# Reshaping a minibinder against a Verrucomicrobium acyl-CoA thioesterase

The target is an acyl-CoA thioesterase from Verrucomicrobium, a type of enzyme that hydrolyzes acyl-CoA into a free acid and coenzyme A.

Target sequence, possibly one domain of the protein: MTAGRIFTKHFVVRPQDLNHAGTAFGGTMMAHADELAFIAATLTYPGCTFVTKVFREFNFIHGAVEGDIVQIEAEVLQKGRSSVRVGVKASHAITHRELFQTEAVLVNARGGKSVTIPEGEGSSNPK

Starting binder, 67 residues: MSDEKVFEFIVEVLDYADEASYEELESWYAKAENWLANHDFKDPGIKRALEKVLAELERLKEERRRQ

Computed backbone of the complex, before any changes:
Amino acid sequence: MTAGRIFTKHFVVRPQDLNHAGTAFGGTMMAHADELAFIAATLTYPGCTFVTKVFREFNFIHGAVEGDIVQIEAEVLQKGRSSVRVGVKASHAITHRELFQTEAVLVNARGGKSVTIPEGEGSSNPK
Amino acid sequence: MSDEKVFEFIVEVLDYADEASYEELESWYAKAENWLANHDFKDPGIKRALEKVLAELERLKEERRRQ
């Protein structure tokens, strides 16, 4: 278990991020979540080439509006043979209200084939 | 059957499909096909992932059968 390593990013909700209800949803939120999940997987298991295969439903708990600062956190939850499950949560940076939670599955792949993730025996230093 | 069991199946296939025997691929293909036909998906992301898994299994079966 790669406990305790949480990856974080922030972004500001812009008018183009809003849906008809005036809240930030859809592609922009998913794109930020996907990017951070990729970062979390790749920095935890360097040398792998991860591809996102699954996102669970985004469970939107509260909305974010224009001008809100959103904090997104990602954490590797579990490693399989070639897969990594990454938990992703977003919150308002100021109020700390939870906005959404999801989980991604990324697979280490090369040439269209899944590849075993090496054991996490420390980072590979250039030697 | 719940979306969670489908999700766990998807992870298993993603982990092992490239090492699976033709018989295992056939078994997984049939299972995926049955869920897509009969399961009431609450999570559209899981349904879409299972559709991709079915396509990948079909591709792998074809590769193993060919030669």

The site spans strands and neighboring loops of the target. Valines V54, V105 and V107 offer nonpolar surface, accompanied by basic K53, R56, R81, R85 and K113, acidic E57, and serines S82, S83 and S114.

All structures and binding outcomes here are computed predictions, not measurements. Each step makes one or more substitutions in the running best, initially the starting binder.

## Step 1: D15E

Binder D15, in helix 1, lies against target G80 and R81 and hydrogen-bonds with R81, S82 and S83. By the model's reckoning, D15E is a weaker binder than the running best, and it is dropped. No reliable pose emerges, but glutamate's extra methylene may push the carboxylate beyond its partners.

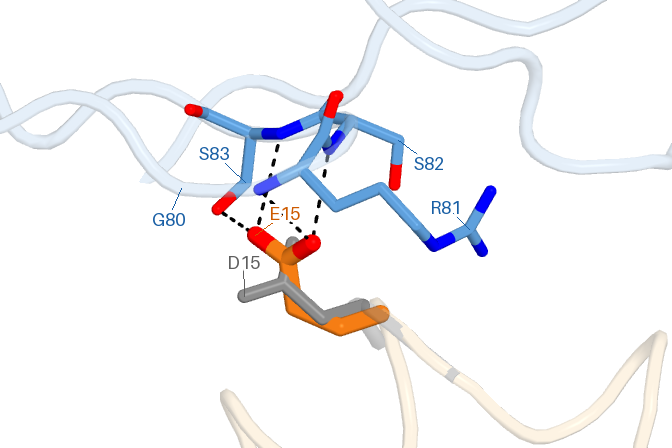
D15E, with the old side chain gray, the new one orange, and target G80, R81, S82 and S83 blue. Only one of the repeated predictions is pictured each time, with dashes for its possible hydrogen bonds; only those that persist from model to model count as bonds in the text.

## Step 2: D18A

Binder D18, further along helix 1, touches target K113 and hydrogen-bonds with S114. The variant loses predicted affinity and is set aside. Its placement is uncertain, though alanine's lack of a hydrogen-bonding side chain is a plausible cause.

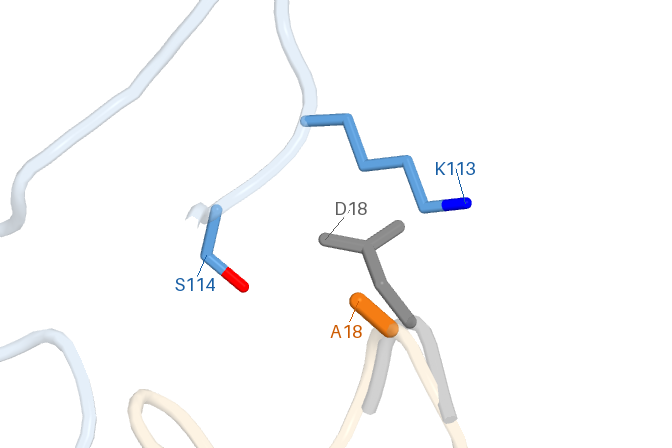
D18A beside target K113 and S114.

## Step 3: E4Y+F7Y+D15N

In helix 1, binder E4 forms a salt bridge with target R56, F7 covers target V54, R56, R85, E103 and V105, and D15 holds the target's R81–S83 segment. The computed verdict is strongly destabilizing for binding, so none is kept. The model cannot settle on a pose. Removing two acids beside a basic site may hurt, but no substitution is isolated.

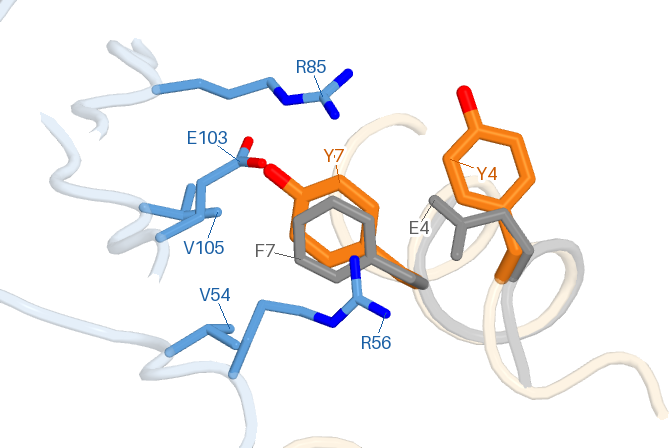
F7Y and E4Y laid onto the earlier pose, with target V54, R56, R85, E103 and V105.

## Step 4: F7L+L14F+Y16E

Binder F7 covers the strands, while its helix-mates L14 and Y16 touch target K53 and V107, and target R81, respectively. The trio seems binding-neutral in the prediction, and the running best stands.

Binder L7 keeps only target V54 and R85, while F14 adds target V105 and a backbone hydrogen bond to S82. Binder E16 and E19 lose target R81, and binder E4 gains a salt bridge to R85. Gains and losses may cancel.

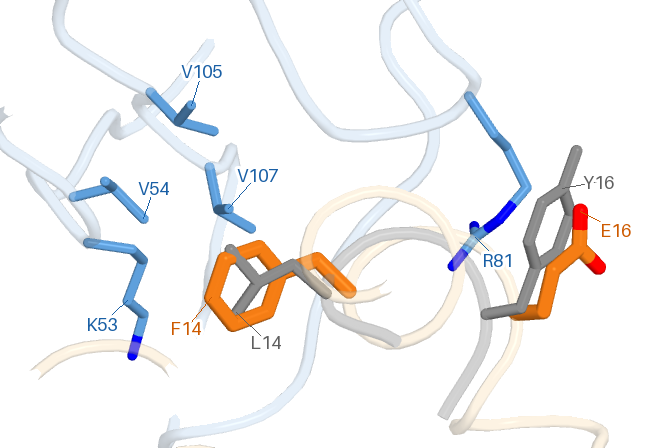
L14F and Y16E with target K53, V54, R81, V105 and V107.

## Step 5: F7M+Y16F+R59I

Binder F7 lies on the strands, Y16 rests on target R81, and R59, in helix 3, grazes target G112. The model rates the variant about as good a binder as the running best, which stays.

Binder M7 retains target V54, R56 and V105, and F16 still meets R81, suggesting that contact needs no hydroxyl. Binder E4 again picks up target R85.

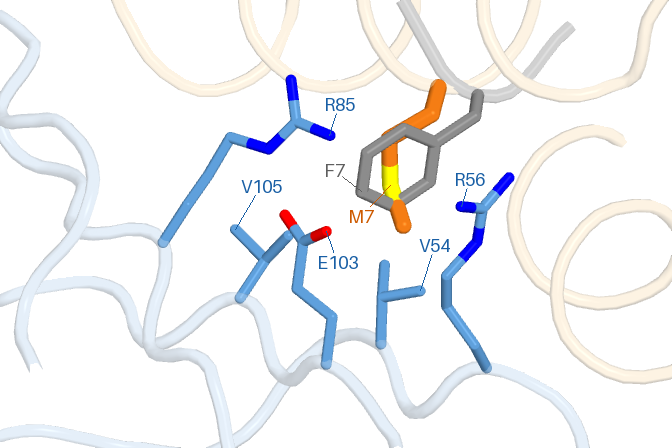
F7M among target V54, R56, R85, E103 and V105.

## Step 6: E4Q+Y16H+A49F

Binder E4 pairs with target R56, Y16 touches target R81, and A49, in helix 3, sits against target V54. Predicted affinity falls, and the variant is dropped. Without a trustworthy pose, crowding by phenylalanine and loss of the salt bridge are only possibilities.

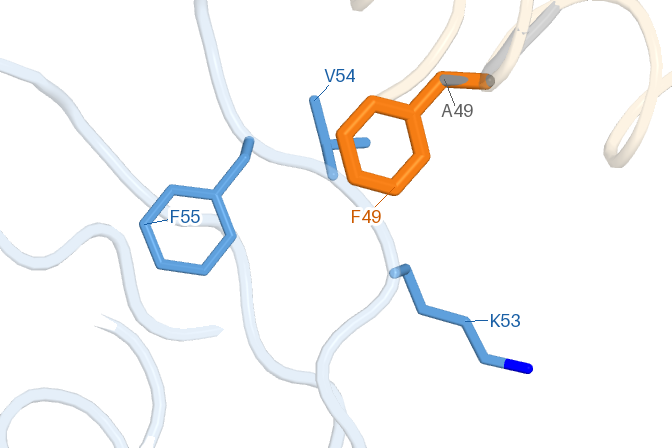
A49F laid onto the earlier pose, near target K53, V54 and F55.

## Step 7: D15F+D18S

These binder aspartates hydrogen-bond with target R81–S83 and S114, respectively. Replacing both seems to hurt modelled binding badly, and neither change survives. The pose is unresolved, but phenylalanine cannot reproduce D15's side-chain hydrogen bonds, and serine may be too short to stand in for D18.

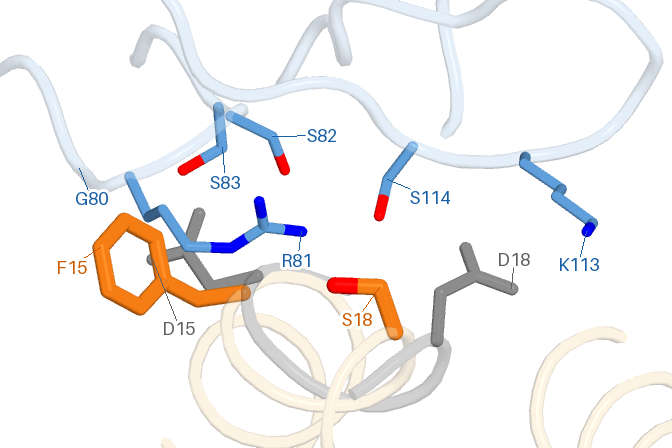
D15F and D18S laid onto the earlier pose, with target G80–S83, K113 and S114.

## Step 8: L14Y

Binder L14 nestles against target K53 and V107. By the model's reckoning, L14Y is a stronger binder, and it becomes the running best.

Tyrosine keeps both contacts, and its backbone gains a hydrogen bond to target S114. The ring may seat this part of the helix a little differently.

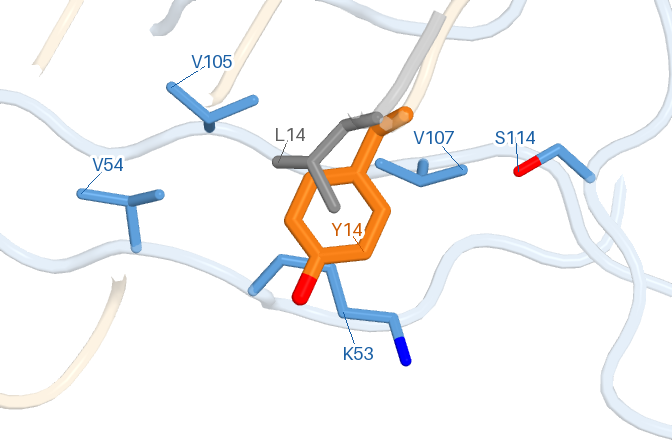
L14Y with target K53, V54, V105, V107 and S114.

## Step 9: F7D+E8W+G45M

Binder F7 covers the patch around target V54 and V105, neighboring E8 has no consistent partner, and G45, in helix 3, skims target F55 and E57. The variant suffers a large loss of predicted affinity and is discarded. It cannot be placed reliably. Putting a charge against valines is a likely cost, though either bulky newcomer could contribute.

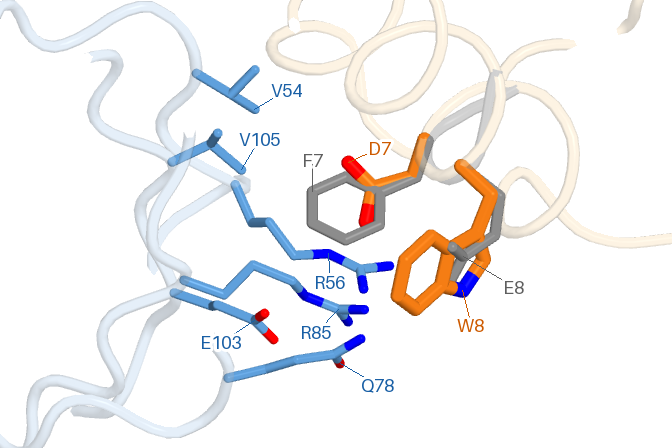
F7D and E8W laid onto the earlier pose, with target V54, R56, Q78, R85, E103 and V105.

## Step 10: E4W+Y14W

Binder E4 pairs with target R56, while Y14 meets target K53, V107 and S114. The computed verdict is destabilizing for binding, so the running best stays.

Binder W14 preserves tyrosine's contacts, W4 leans on target R85 without a salt bridge, and F7 loses target E103. The missing charge pair may matter, but the substitutions are not separated.

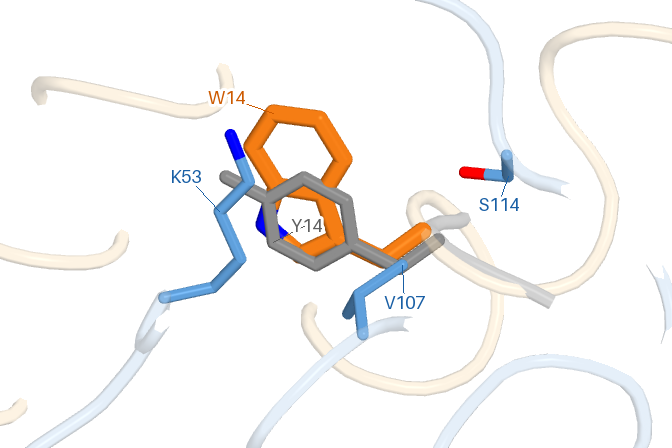
Y14W beside target K53, V107 and S114.

## Step 11: Y14F+E63A

Binder Y14 touches target K53 and V107 and bonds to S114, while E63, in helix 3, brushes target K113. The pair seems to hurt predicted binding and is dropped.

Binder F14 adds target V54 but loses the S114 bond, and A63 has no lasting contact. Binder E19 and D43 also lose packing against target R81 and R56, respectively. These small losses may add up.

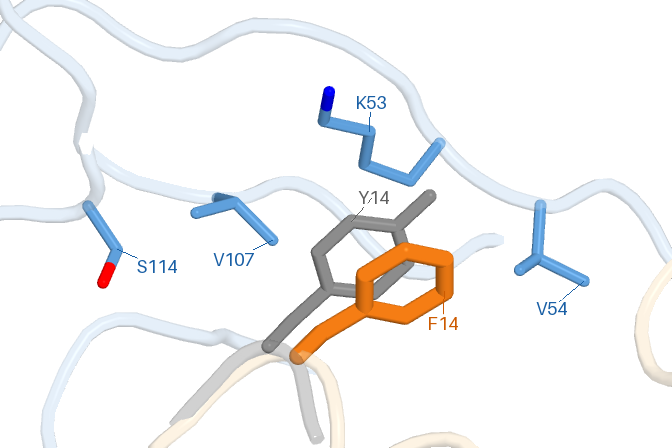
Y14F with target K53, V54, V107 and S114.

## Step 12: F7L+V11I

Binder F7 spreads across the strands, and V11, one helical turn along, touches target V105. The model makes this variant a stronger binder, and both substitutions join Y14 in the running best.

Binder L7 touches only target V54, I11 reaches target R85 as well as V105, and E4 gains a salt bridge to R85. Isoleucine may compensate for the departing ring. F7L also appeared in a neutral combination, so its own contribution is unclear.

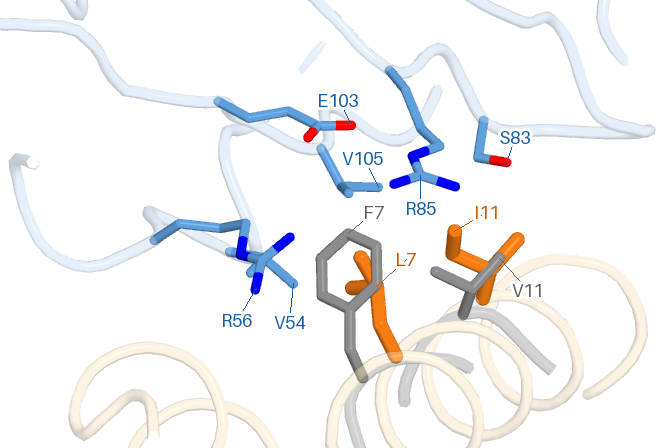
F7L and V11I with target V54, R56, S83, R85, E103 and V105.

## Step 13: D43W+G45L+E56A

Binder D43, in a loop, forms a salt bridge with target R56 and hydrogen-bonds to the backbone of E57. In helix 3, binder G45 skims target F55–E57 and binder E56 grazes target G112. Predicted affinity drops sharply, and the variant is discarded.

Binder W43 merely rests on target E57, L45 gains contact with target M30, F55 and E57, and A56 has no stable partner. Binder I46 loses target R56, while binder P44 and R48 lose E57. The new packing apparently cannot replace the disrupted network.

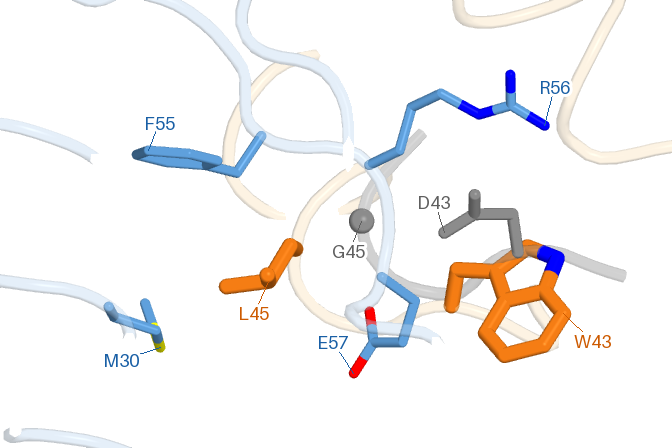
G45L and D43W with target M30, F55, R56 and E57.

## Step 14: E19D

Binder E19, in helix 1, lies against target R81 and forms a salt bridge with it. The computed verdict is neutral for binding, so E19 stays. Aspartate keeps the bridge without the packing, suggesting that the packing adds little.

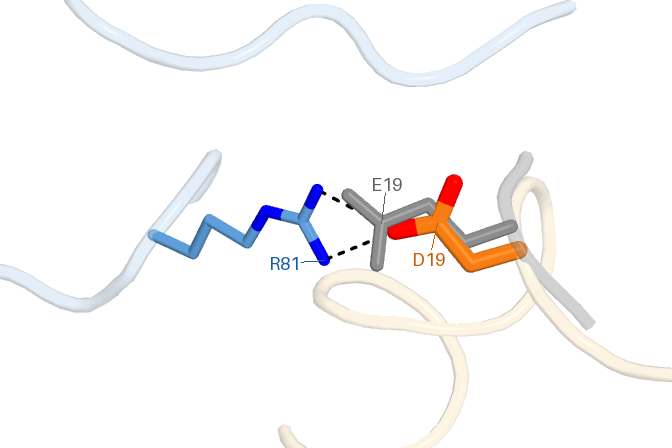
E19D beside target R81.

## Step 15: E4L+D18N+I46Q

Binder E4 now bridges target R56 and R85, D18 bonds to the backbone of target S114, and I46, in helix 3, presses on target R56. The combination seems very harmful to modelled binding and is dropped.

Binder L4 and Q46 both disengage, whereas N18 keeps its bond and touches target K113. The loosened hold on the target's arginines is the likelier cause.

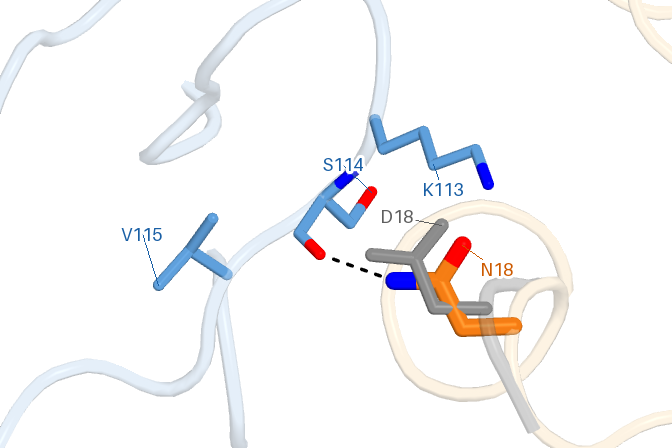
D18N with target K113, S114 and V115.

## Step 16: Y14L+P44R+L54Y

Binder Y14 meets target K53, V107 and S114. In helix 3, binder P44 touches target E57, and binder L54 has no regular target contact. By the model's reckoning, the variant is a stronger binder, and it becomes the running best.

Binder R44 adds a salt bridge and a backbone hydrogen bond to target E57, while Y54 stays off the interface. Binder L14 gives up the S114 bond, but D15 gains hydrogen bonds to target R81 and S82, and D18 to S114. The new charge pair plausibly helps, although it is never tested alone.

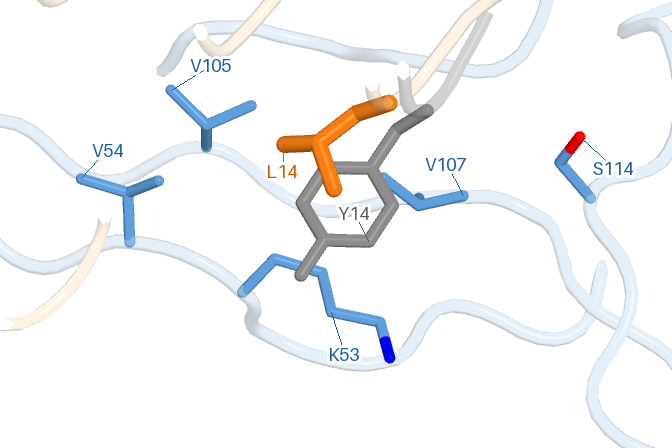
Y14L with target K53, V54, V105, V107 and S114.

## The resulting design: F7L+V11I+P44R+L54Y

The step 16 variant is the overall best, with position 14 back at leucine. It is predicted to bind far better than the start, with a confidently modelled interface.

Final sequence: MSDEKVLEFIIEVLDYADEASYEELESWYAKAENWLANHDFKDRGIKRALEKVYAELERLKEERRRQ

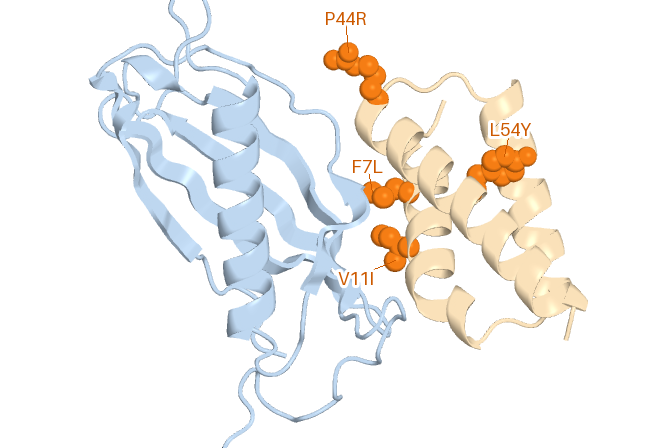
The final complex, with the target pale blue, the binder pale orange, and side chains that differ from the start as orange spheres.

## What this target wants from a binder

The predictions favor acidic side chains facing the target's arginines and serines. Single substitutions make the clearest case for binder D15 at target R81–S83, where even glutamate does worse, and for D18 over alanine at target S114. Combined changes suggest keeping binder E4 at target R56 and R85, and D43 at R56. Binder position 19 accepts either acid opposite target R81, while the target's own acid, E57, appears to suit arginine at binder position 44.

The favored nonpolar contacts are binder L7 and A49 on target V54, I11 on V105, and I46 on R56. Position 7 also accommodates phenylalanine or methionine. Position 14 needs a side chain that covers target K53 and V107: tyrosine wins the direct comparison, although the best design carries leucine.

The predictions argue against stripping out the binder's interface acids and, less certainly because these changes came in groups, against charge at position 7, a polar residue at 46, or bulk at 43, 45 and 49.